The target is a VOC domain-containing protein from Allobranchiibius, or possibly one domain of it.

Target sequence: MTQNTEPHAIQGAPSYIELGVEDADRARAFYGALFGWRMNGAAGPGQASTGGLNIGIHDHDPSSLLEVFFTVHDLDSAIAKVAELGGRIVGDIHAESAEFGRWVECDDDQGVRFGLRQPAG

Starting binder sequence: MSLAELARRVARRLERFIERFARGDVRLFRRRTATEEGRAETERMLRELYRAVVRAARTGDEDDMFFAMREAYRKFGDDAAELLRLLFAD

Modelled complex:
């Protein structure tokens, strides 16, 4: 249990941002020069740490989109509420193991894509 | 089991999958492997995924594993679900 008090454990807080790009090394150079992001790994896709929020850089991704994942403590309740509010889930609910937690992508009532994460434990 | 132990198991299974893929012994990714360029690109992406899972195994960090899972879905699309089912099987 290495992160049970981290900011991303807060209900509704953004806890992961995902950036789809064509070329991760160009993204590393661009955001490294612009923001001073420190990326894990030496090259290619990876994560930038920004002092509490991780940014995943995914290459060969034609979407060229940002997607934000928000923390919820009870994914089933959040999904029900999304539906009640006029949104919908997109694709499957992911629960590959208890040690990892659960997650799902959603569209809000205006079609804006976002994600929900229920942390492990 | 811990997240790190899970990630190590997933990494070992992915390594074996990559070895079989390199030998042509897997049925997954058939559209991607219709050309040698597609096969080589798929292998490169599988090895990138492997490195991401190995990092999660080393750190035990939930965000590292989440990044790896998102890499799988972003790179492999519909094939990701089948691949992950094989890797996470009990």
């Amino acid at each position: 249990m290495t992160q049970n008090t981290e900011p991303h454990a807060i209900q509704g807080a953004p806890s992961y941002i995902e950036l789809g790009v064509e070329d991760a090394d160009r993204a590393r150079a661009f955001y490294g020069a612009l923001f001073g992001w420190r990326m894990n790994g030496a090259a290619g896709p990876g994560q930038a740490s920004t002092g509490g929020l991780n940014i995943g850089i995914h290459d060969h991704d034609p979407s060229s989109l940002l997607e934000v994942f928000f923390t919820v403590h009870d994914l089933d309740s959040a999904i029900a509420k999304v539906a009640e509010l006029g949104g919908r889930i997109v694709g499957d609910i992911h629960a590959e193991s208890a040690e990892f937690g659960r997650w799902v992508e959603c569209d809000d009532d205006q079609g804006v894509r976002f994600g929900l994460r229920q942390p492990a434990g | 089991m811990s997240l790190a132990e899970l990630a190590r198991r997933v990494a070992r299974r992915l390594e074996r999958f990559i070895e079989r893929f390199a030998r042509g012994d897997v049925r997954l990714f058939r559209r991607r492997t219709a050309t040698e360029e597609g096969r080589a690109e798929t292998e490169r992406m599988l090895r990138e995924l492997y490195r991401a899972v190995v990092r999660a195994a080393r750190t035990g960090d939930e965000d590292d594993m989440f990044f790896a899972m998102r890499e799988a879905y972003r790179k492999f699309g519909d094939d990701a679900a089948e691949l992950l089912r094989l890797l996470f099987a009990d």

Every structure and binding outcome here comes from computation, and nothing has been measured.

Do S2T, E41R and K75Q together improve, impair or maintain binding? They likely maintain it, and the starting design remains the parent. Binder positions 2 and 41 have little or no contact with the target either way. Q75 gives up the lysine's salt bridge to target D59 but keeps the hydrogen bond to its backbone, so the charge seems dispensable here.

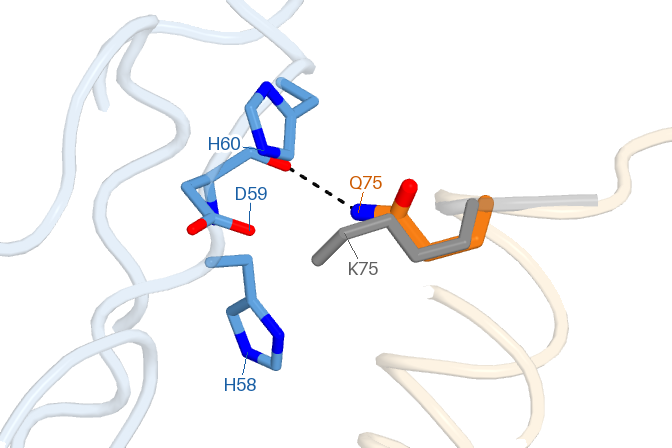
K75Q beside target H58, D59 and H60, with the old side chain in gray, the new one in orange and the target's residues in blue. Throughout, dashed lines are the polar contacts of just the one model drawn; a bond that most other predictions lack is treated as absent in the text.

Would E41K with K75R bind any differently from the parent? The prediction is essentially no differently, so the parent stays. Binder position 41 still makes no lasting contact. R75 makes the opposite trade to glutamine, keeping the salt bridge to target D59 and losing the backbone hydrogen bond.

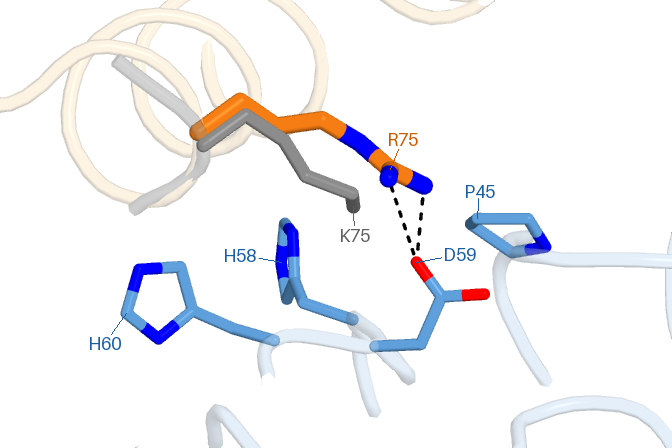
K75R with target P45, H58, D59 and H60.

After D61S, E62F and D63K, does the binder hold the target more or less avidly? Far less avidly, the model suggests, and it cannot place the mutant reliably. In the parent, binder D61 stays clear of the target, while E62 rests against target P119 and hydrogen-bonds to the backbone of A120. Binder D63 bonds to target Q47 and N54 and pairs with R117. A lysine there would face a positive charge, a plausible cause, though not one we can separate from the other mutations.

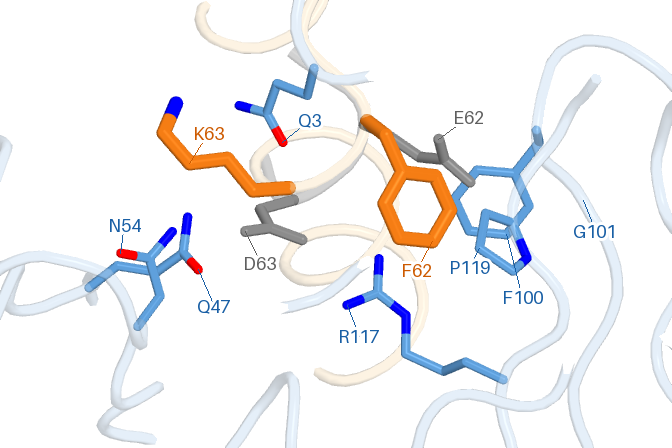
D63K and E62F laid onto the parent's pose, near target Q47, N54, R117 and P119.

What do R44F, F67D and F88Y do to the interaction? They are predicted to loosen it greatly, leaving no trustworthy pose. The parent's R44 hydrogen-bonds to target H60, and its F88 leans on target E96. Its F67, on helix 4, covers target Y16, P45, G46, Q47, G56 and H58. Burying a carboxylate in place of that ring is costly, which makes F67D the leading suspect.

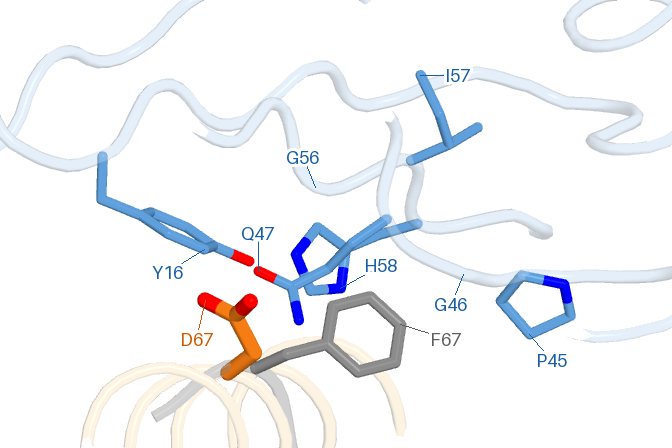
F67D laid onto the parent's pose, among target Y16, P45, G46, Q47, G56 and H58.

How would M1L with F67Y change engagement with the target? Predicted engagement is about the same, and neither mutation is kept. Binder L1 still touches target E99, without the backbone hydrogen bond. Y67 keeps most of the ring's packing and adds hydrogen bonds to the backbone of target G46 and I57. Binder D63 meanwhile loses its bond to target N54, so gains and losses may cancel.

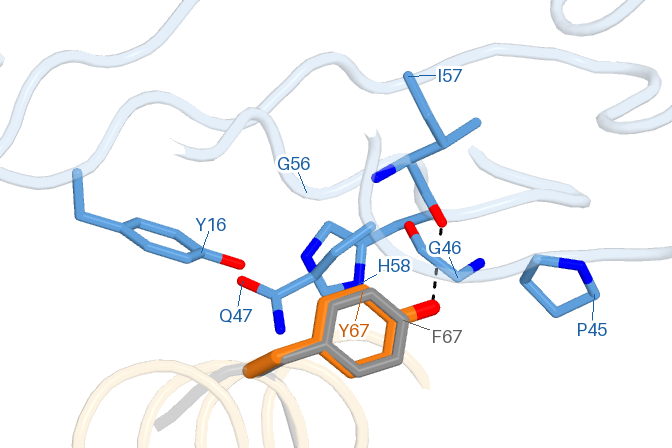
F67Y with target Y16, G46, Q47, G56, I57 and H58.

Does combining F67Y, R74N and F88R damage binding? It doesn't; modelled binding is stable, and the parent stands. Y67 finds the same backbone partners. N74 loses the arginine's salt bridges to target E18 and D61 but hydrogen-bonds to the latter, while R88 bonds to the backbone of target E96 and reaches F100. Those salt bridges appear expendable, at least in this company.

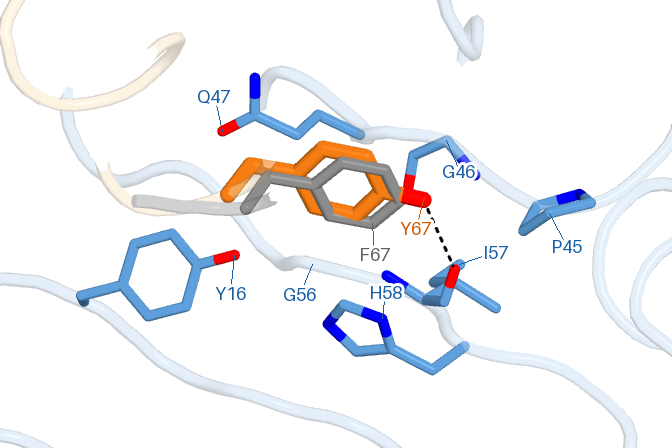
F67Y with target G46, Q47, G56, I57 and H58.

Do M69F and K75Y improve, impair or maintain binding? They likely maintain it, and neither is adopted. The larger ring at binder position 69 extends its contact from target F100 to E96 and W103, but binder F66 loses touch with F100. Y75 replaces the salt bridge to target D59 with a hydrogen bond and packing. Contacts seem to be redistributed with no net gain.

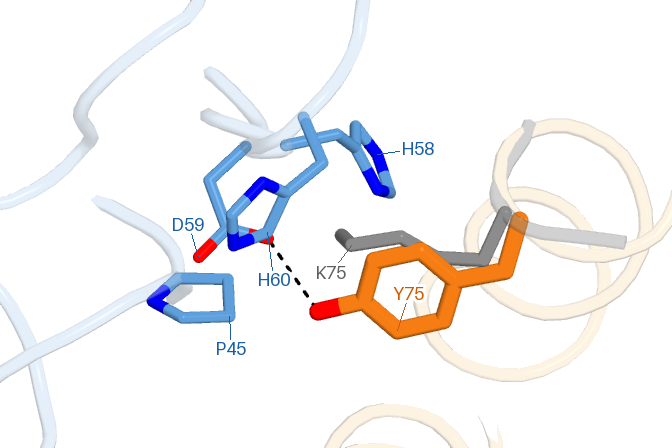
K75Y beside target P45, H58, D59 and H60.

Would L3E with R44K bind any differently from the parent? Yes, more weakly by prediction. Binder E3 settles against target E99 and F100, which the leucine only grazed, placing an acid beside an acid. Binder F66 and M69 both lose contact with F100, and K44 drops the arginine's hydrogen bond to target H60. Either mutation could be responsible.

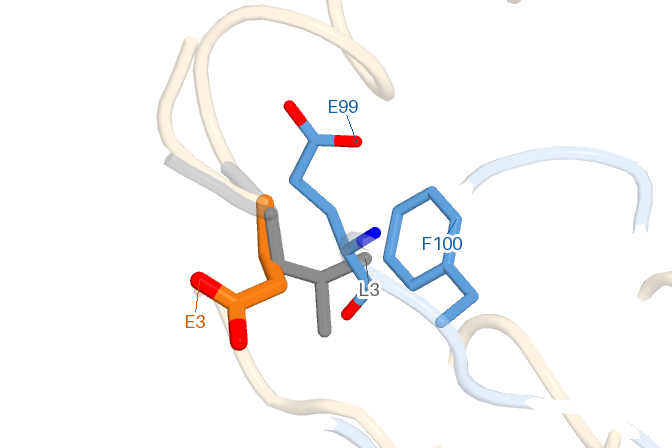
L3E next to target E99 and F100.

After L3Y, E62D and F66Y, is binding more or less avid? Much less avid, in the model. Binder Y3 lies against target E99 and F100, and D62 exchanges contacts with target P119 and A120 for a salt bridge to R117. Y66 still sits among target Y16, F69, W103 and R117, losing only F100. The contacts hardly explain so large a drop, though this mostly aromatic pocket may have no welcome for a hydroxyl.

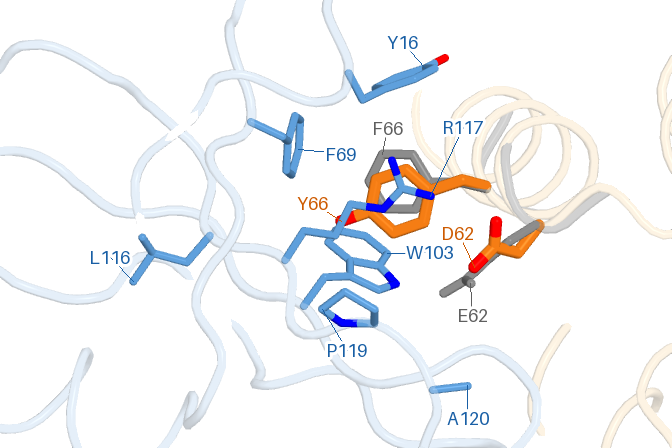
F66Y and E62D with target Y16, F69, W103, R117, P119 and A120.

What do A52F, E71Y and Y73F do to the interaction? They tighten the predicted interaction, and this mutant becomes the parent. Binder F52 reaches target P45, which the alanine did not. Y71 also rests on that proline, giving up the glutamate's contacts with target H58 but removing a negative charge near D59. F73 stays against target H94 and W103 without the tyrosine's hydrogen bonds. Better nonpolar cover and less repulsion are reasonable explanations, with the credit shared.

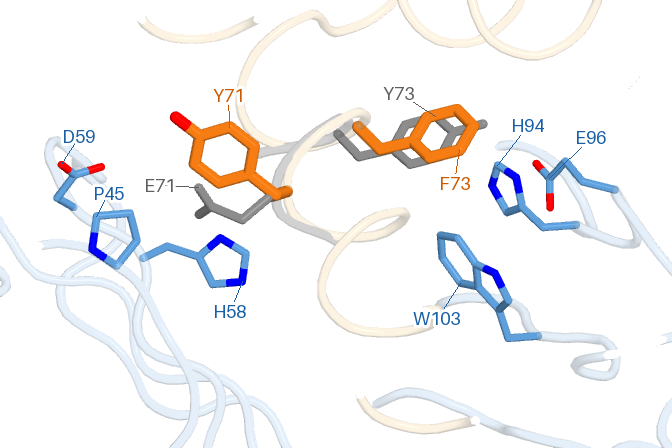
Y73F and E71Y with target P45, H58, D59, H94, E96 and W103.

How would R70L, F73H and L84A change engagement? They weaken it in the prediction, so we keep the parent. Binder R70 lies against target F69 and W103 while forming salt bridges with target E18, E67 and E105. Leucine offers packing alone, and although binder R74 takes over target E67 and E105, it releases target D61. H73 keeps the phenylalanine's partners, and A84 largely withdraws from target E96. Losing the arginine among those acids is probably part of the cost.

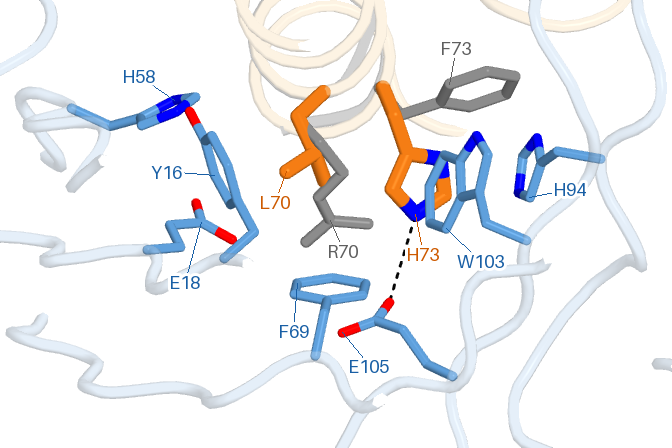
R70L and F73H with target Y16, E18, F69, H94, W103 and E105.

Do F66T, F73Y and K75D damage binding? They do; predicted binding suffers badly, and no dependable pose emerges. Y73 merely restores the binder's starting residue. Threonine, however, is too small to fill the space F66 occupies among target Y16, F69, W103 and R117, and D75 would set an acid against target D59. Both could contribute.

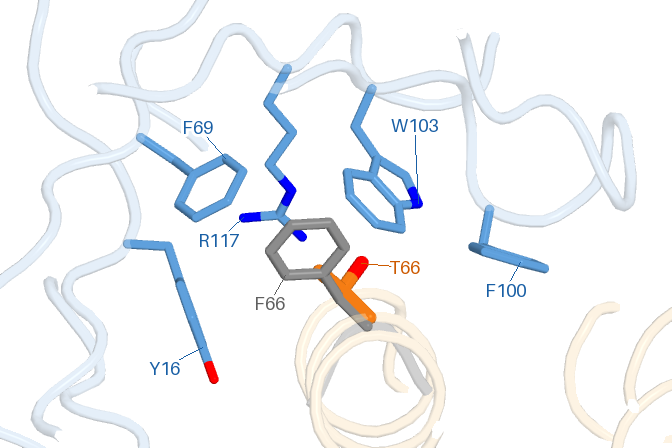
F66T laid onto the parent's pose, with target Y16, F69, F100, W103 and R117.

Do E48N and D64S improve, impair or maintain binding? They likely improve it, and both pass into the new parent. Binder N48 sits more fully on target P45, whereas S64 only brushes target Q47, to which the aspartate hydrogen-bonded. Elsewhere, binder R44 gains a salt bridge to target D59, and both it and binder E41 bond to target H60. Shedding negative charge may suit this acidic target.

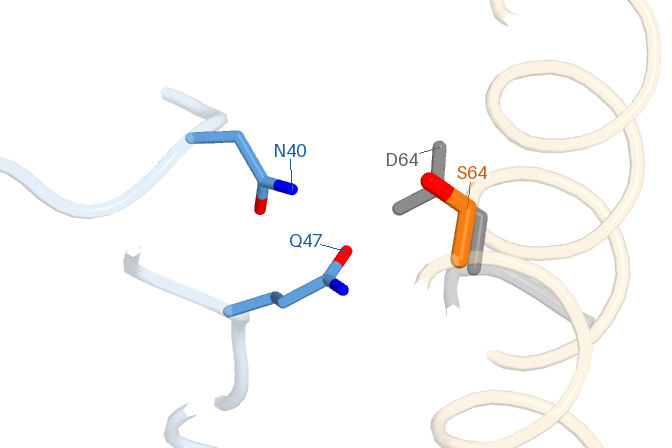
D64S near target N40 and Q47.

Would R55E, F67L and F88L bind any differently from the parent? Yes, more strongly by prediction, and all are carried forward. Binder E55 largely leaves target N40, and L67 keeps target G46, Q47 and G56 while releasing Y16 and H58. L88 stays on target E96 and shifts from S97 to F100. Binder L3 and L6 also close on F100, and binder D63 meets target Y16. The smaller side chains may let their neighbors settle, but the contacts single out no cause.

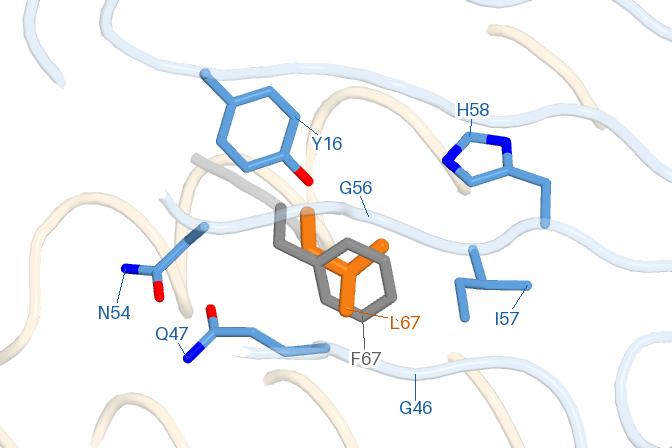
F67L with target Y16, G46, Q47, G56 and H58.

After F66Y and K75N, does the binder hold on more or less avidly? Far less avidly, it is predicted, with no convincing pose. The parent's K75 pairs with target D59 and bonds to the backbone of D59 and H60, which asparagine may be too short to reach. Still, position 75 has accepted uncharged residues before, whereas F66Y has now appeared twice in a steep decline. Suspicion falls on the added hydroxyl.

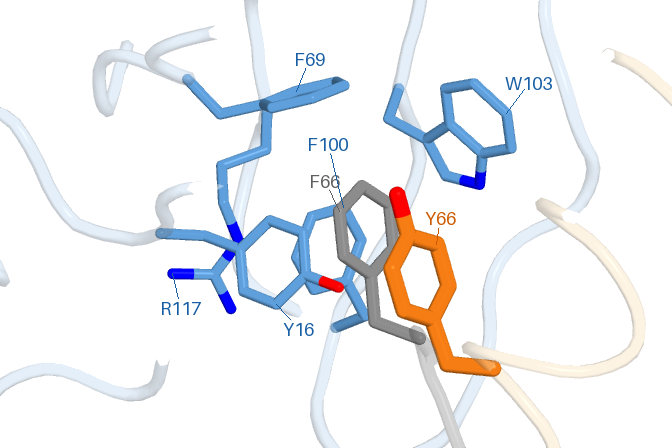
F66Y with target Y16, F69, F100, W103 and R117.

What do L6V, L67T and L84E do to the interaction? They loosen the modelled interaction, and the parent is retained. Binder V6 keeps target F100 but loses E99, and E84 brings a like charge up to target E96. T67 abandons target G46, Q47 and G56 for Y16 and a hydrogen bond to N54, while binder D63 loses its own bond to N54. Repulsion and poorer coverage may both matter.

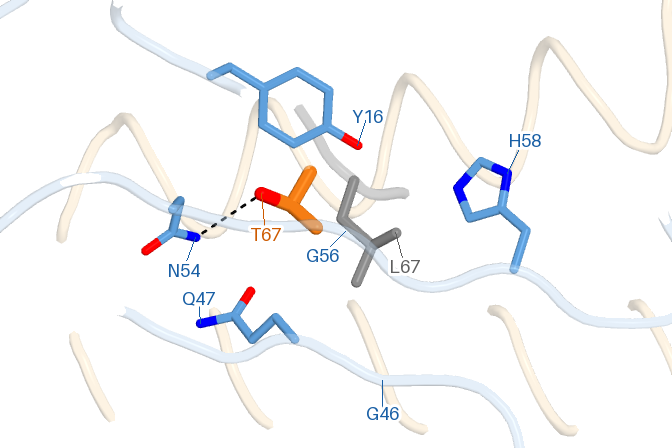
L67T with target Y16, G46, Q47, N54 and G56.

How would E55D with D63N change engagement? Predicted engagement weakens, so neither is kept. Binder D55 gains a hydrogen bond to target N40. N63 turns the salt bridge with target R117 into a neutral hydrogen bond, and loses the contact with Y16 and the bond to N54. Since asparagine is nearly aspartate's shape, this points to the value of the charge, as the earlier D63K mutant did, although neither mutation came alone.

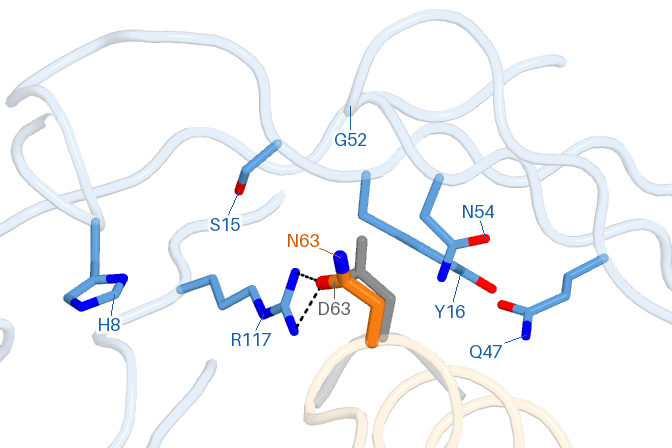
D63N with target Y16, Q47, N54 and R117.

Do F66H and K75Q damage binding? They do, severely, according to the model. Binder H66 touches the same target residues as phenylalanine: Y16, F69, W103 and R117. Q75 keeps only the backbone bond to target D59, a state tolerated in the starting design. The likelier cause is therefore histidine, whose smaller, polar ring could touch the pocket's walls without filling it well.

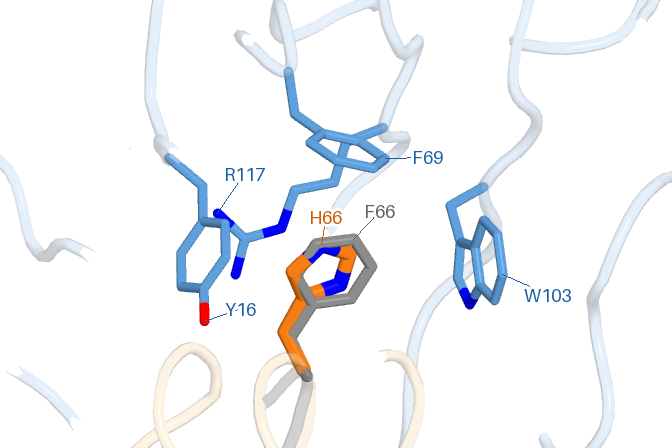
F66H among target Y16, F69, W103 and R117.

Do R44D, L67I and K75R improve, impair or maintain binding? They likely impair it greatly. Binder D44 replaces a salt bridge to target D59 with a like charge and loses H60. I67 shifts from target G46 and G56 toward Y16 and N54, much as threonine did, hinting that branching next to the backbone fits poorly. R75 keeps its salt bridge to target D59 and was tolerated earlier, so the other mutations look more responsible.

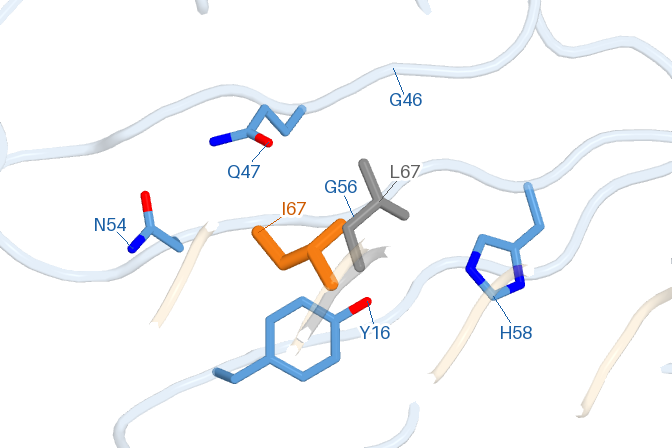
L67I with target Y16, G46, Q47, N54 and G56.

The best design overall carries E48N, A52F, R55E, D64S, F67L, E71Y, Y73F and F88L. It has a confidently modelled interface and is predicted to bind far better than the starting design.

Final binder sequence: MSLAELARRVARRLERFIERFARGDVRLFRRRTATEEGRAETERMLRNLYRFVVEAARTGDEDSMFLAMRYAFRKFGDDAAELLRLLLAD

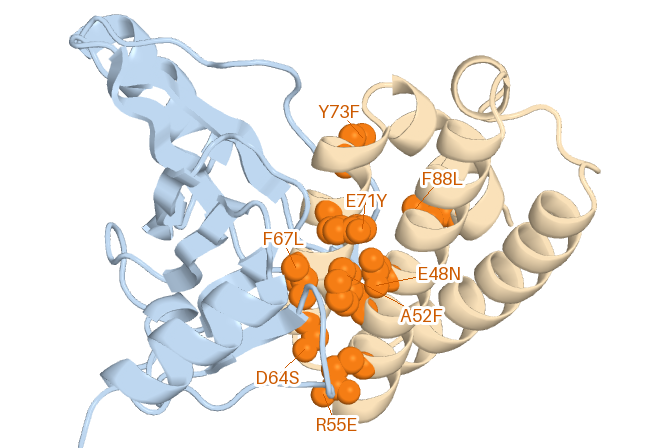
The final complex, with the target in pale blue, the binder in pale orange and the side chains that differ from the start as orange spheres.

So what does this target want? The predictions favor an interface built on binder helix 4, with phenylalanine at position 66 in the pocket of target Y16, F69, W103 and R117. Every mutant with tyrosine, threonine or histidine there fares far worse. They also favor charges that complement the target's: binder D63 against target R117, and binder R70 against target E18, E67 and E105.

Over target G46, Q47 and G56, binder position 67 accepts leucine, phenylalanine or tyrosine, while aspartate, threonine and isoleucine appear only in mutants predicted to be weaker. The favored design also sets binder F52 and Y71 on target P45 and binder F73 on target H94 and W103, with leucines and methionines around target F100. Binder positions 74 and 75 look more forgiving, and R44 is worth keeping beside target D59 and H60.

The predictions argue against adding acids at binder positions 3, 44, 75 and 84, which face target E99, D59 and E96. Because the mutations always came in groups, these preferences remain inferences, firmest where different mutants agree.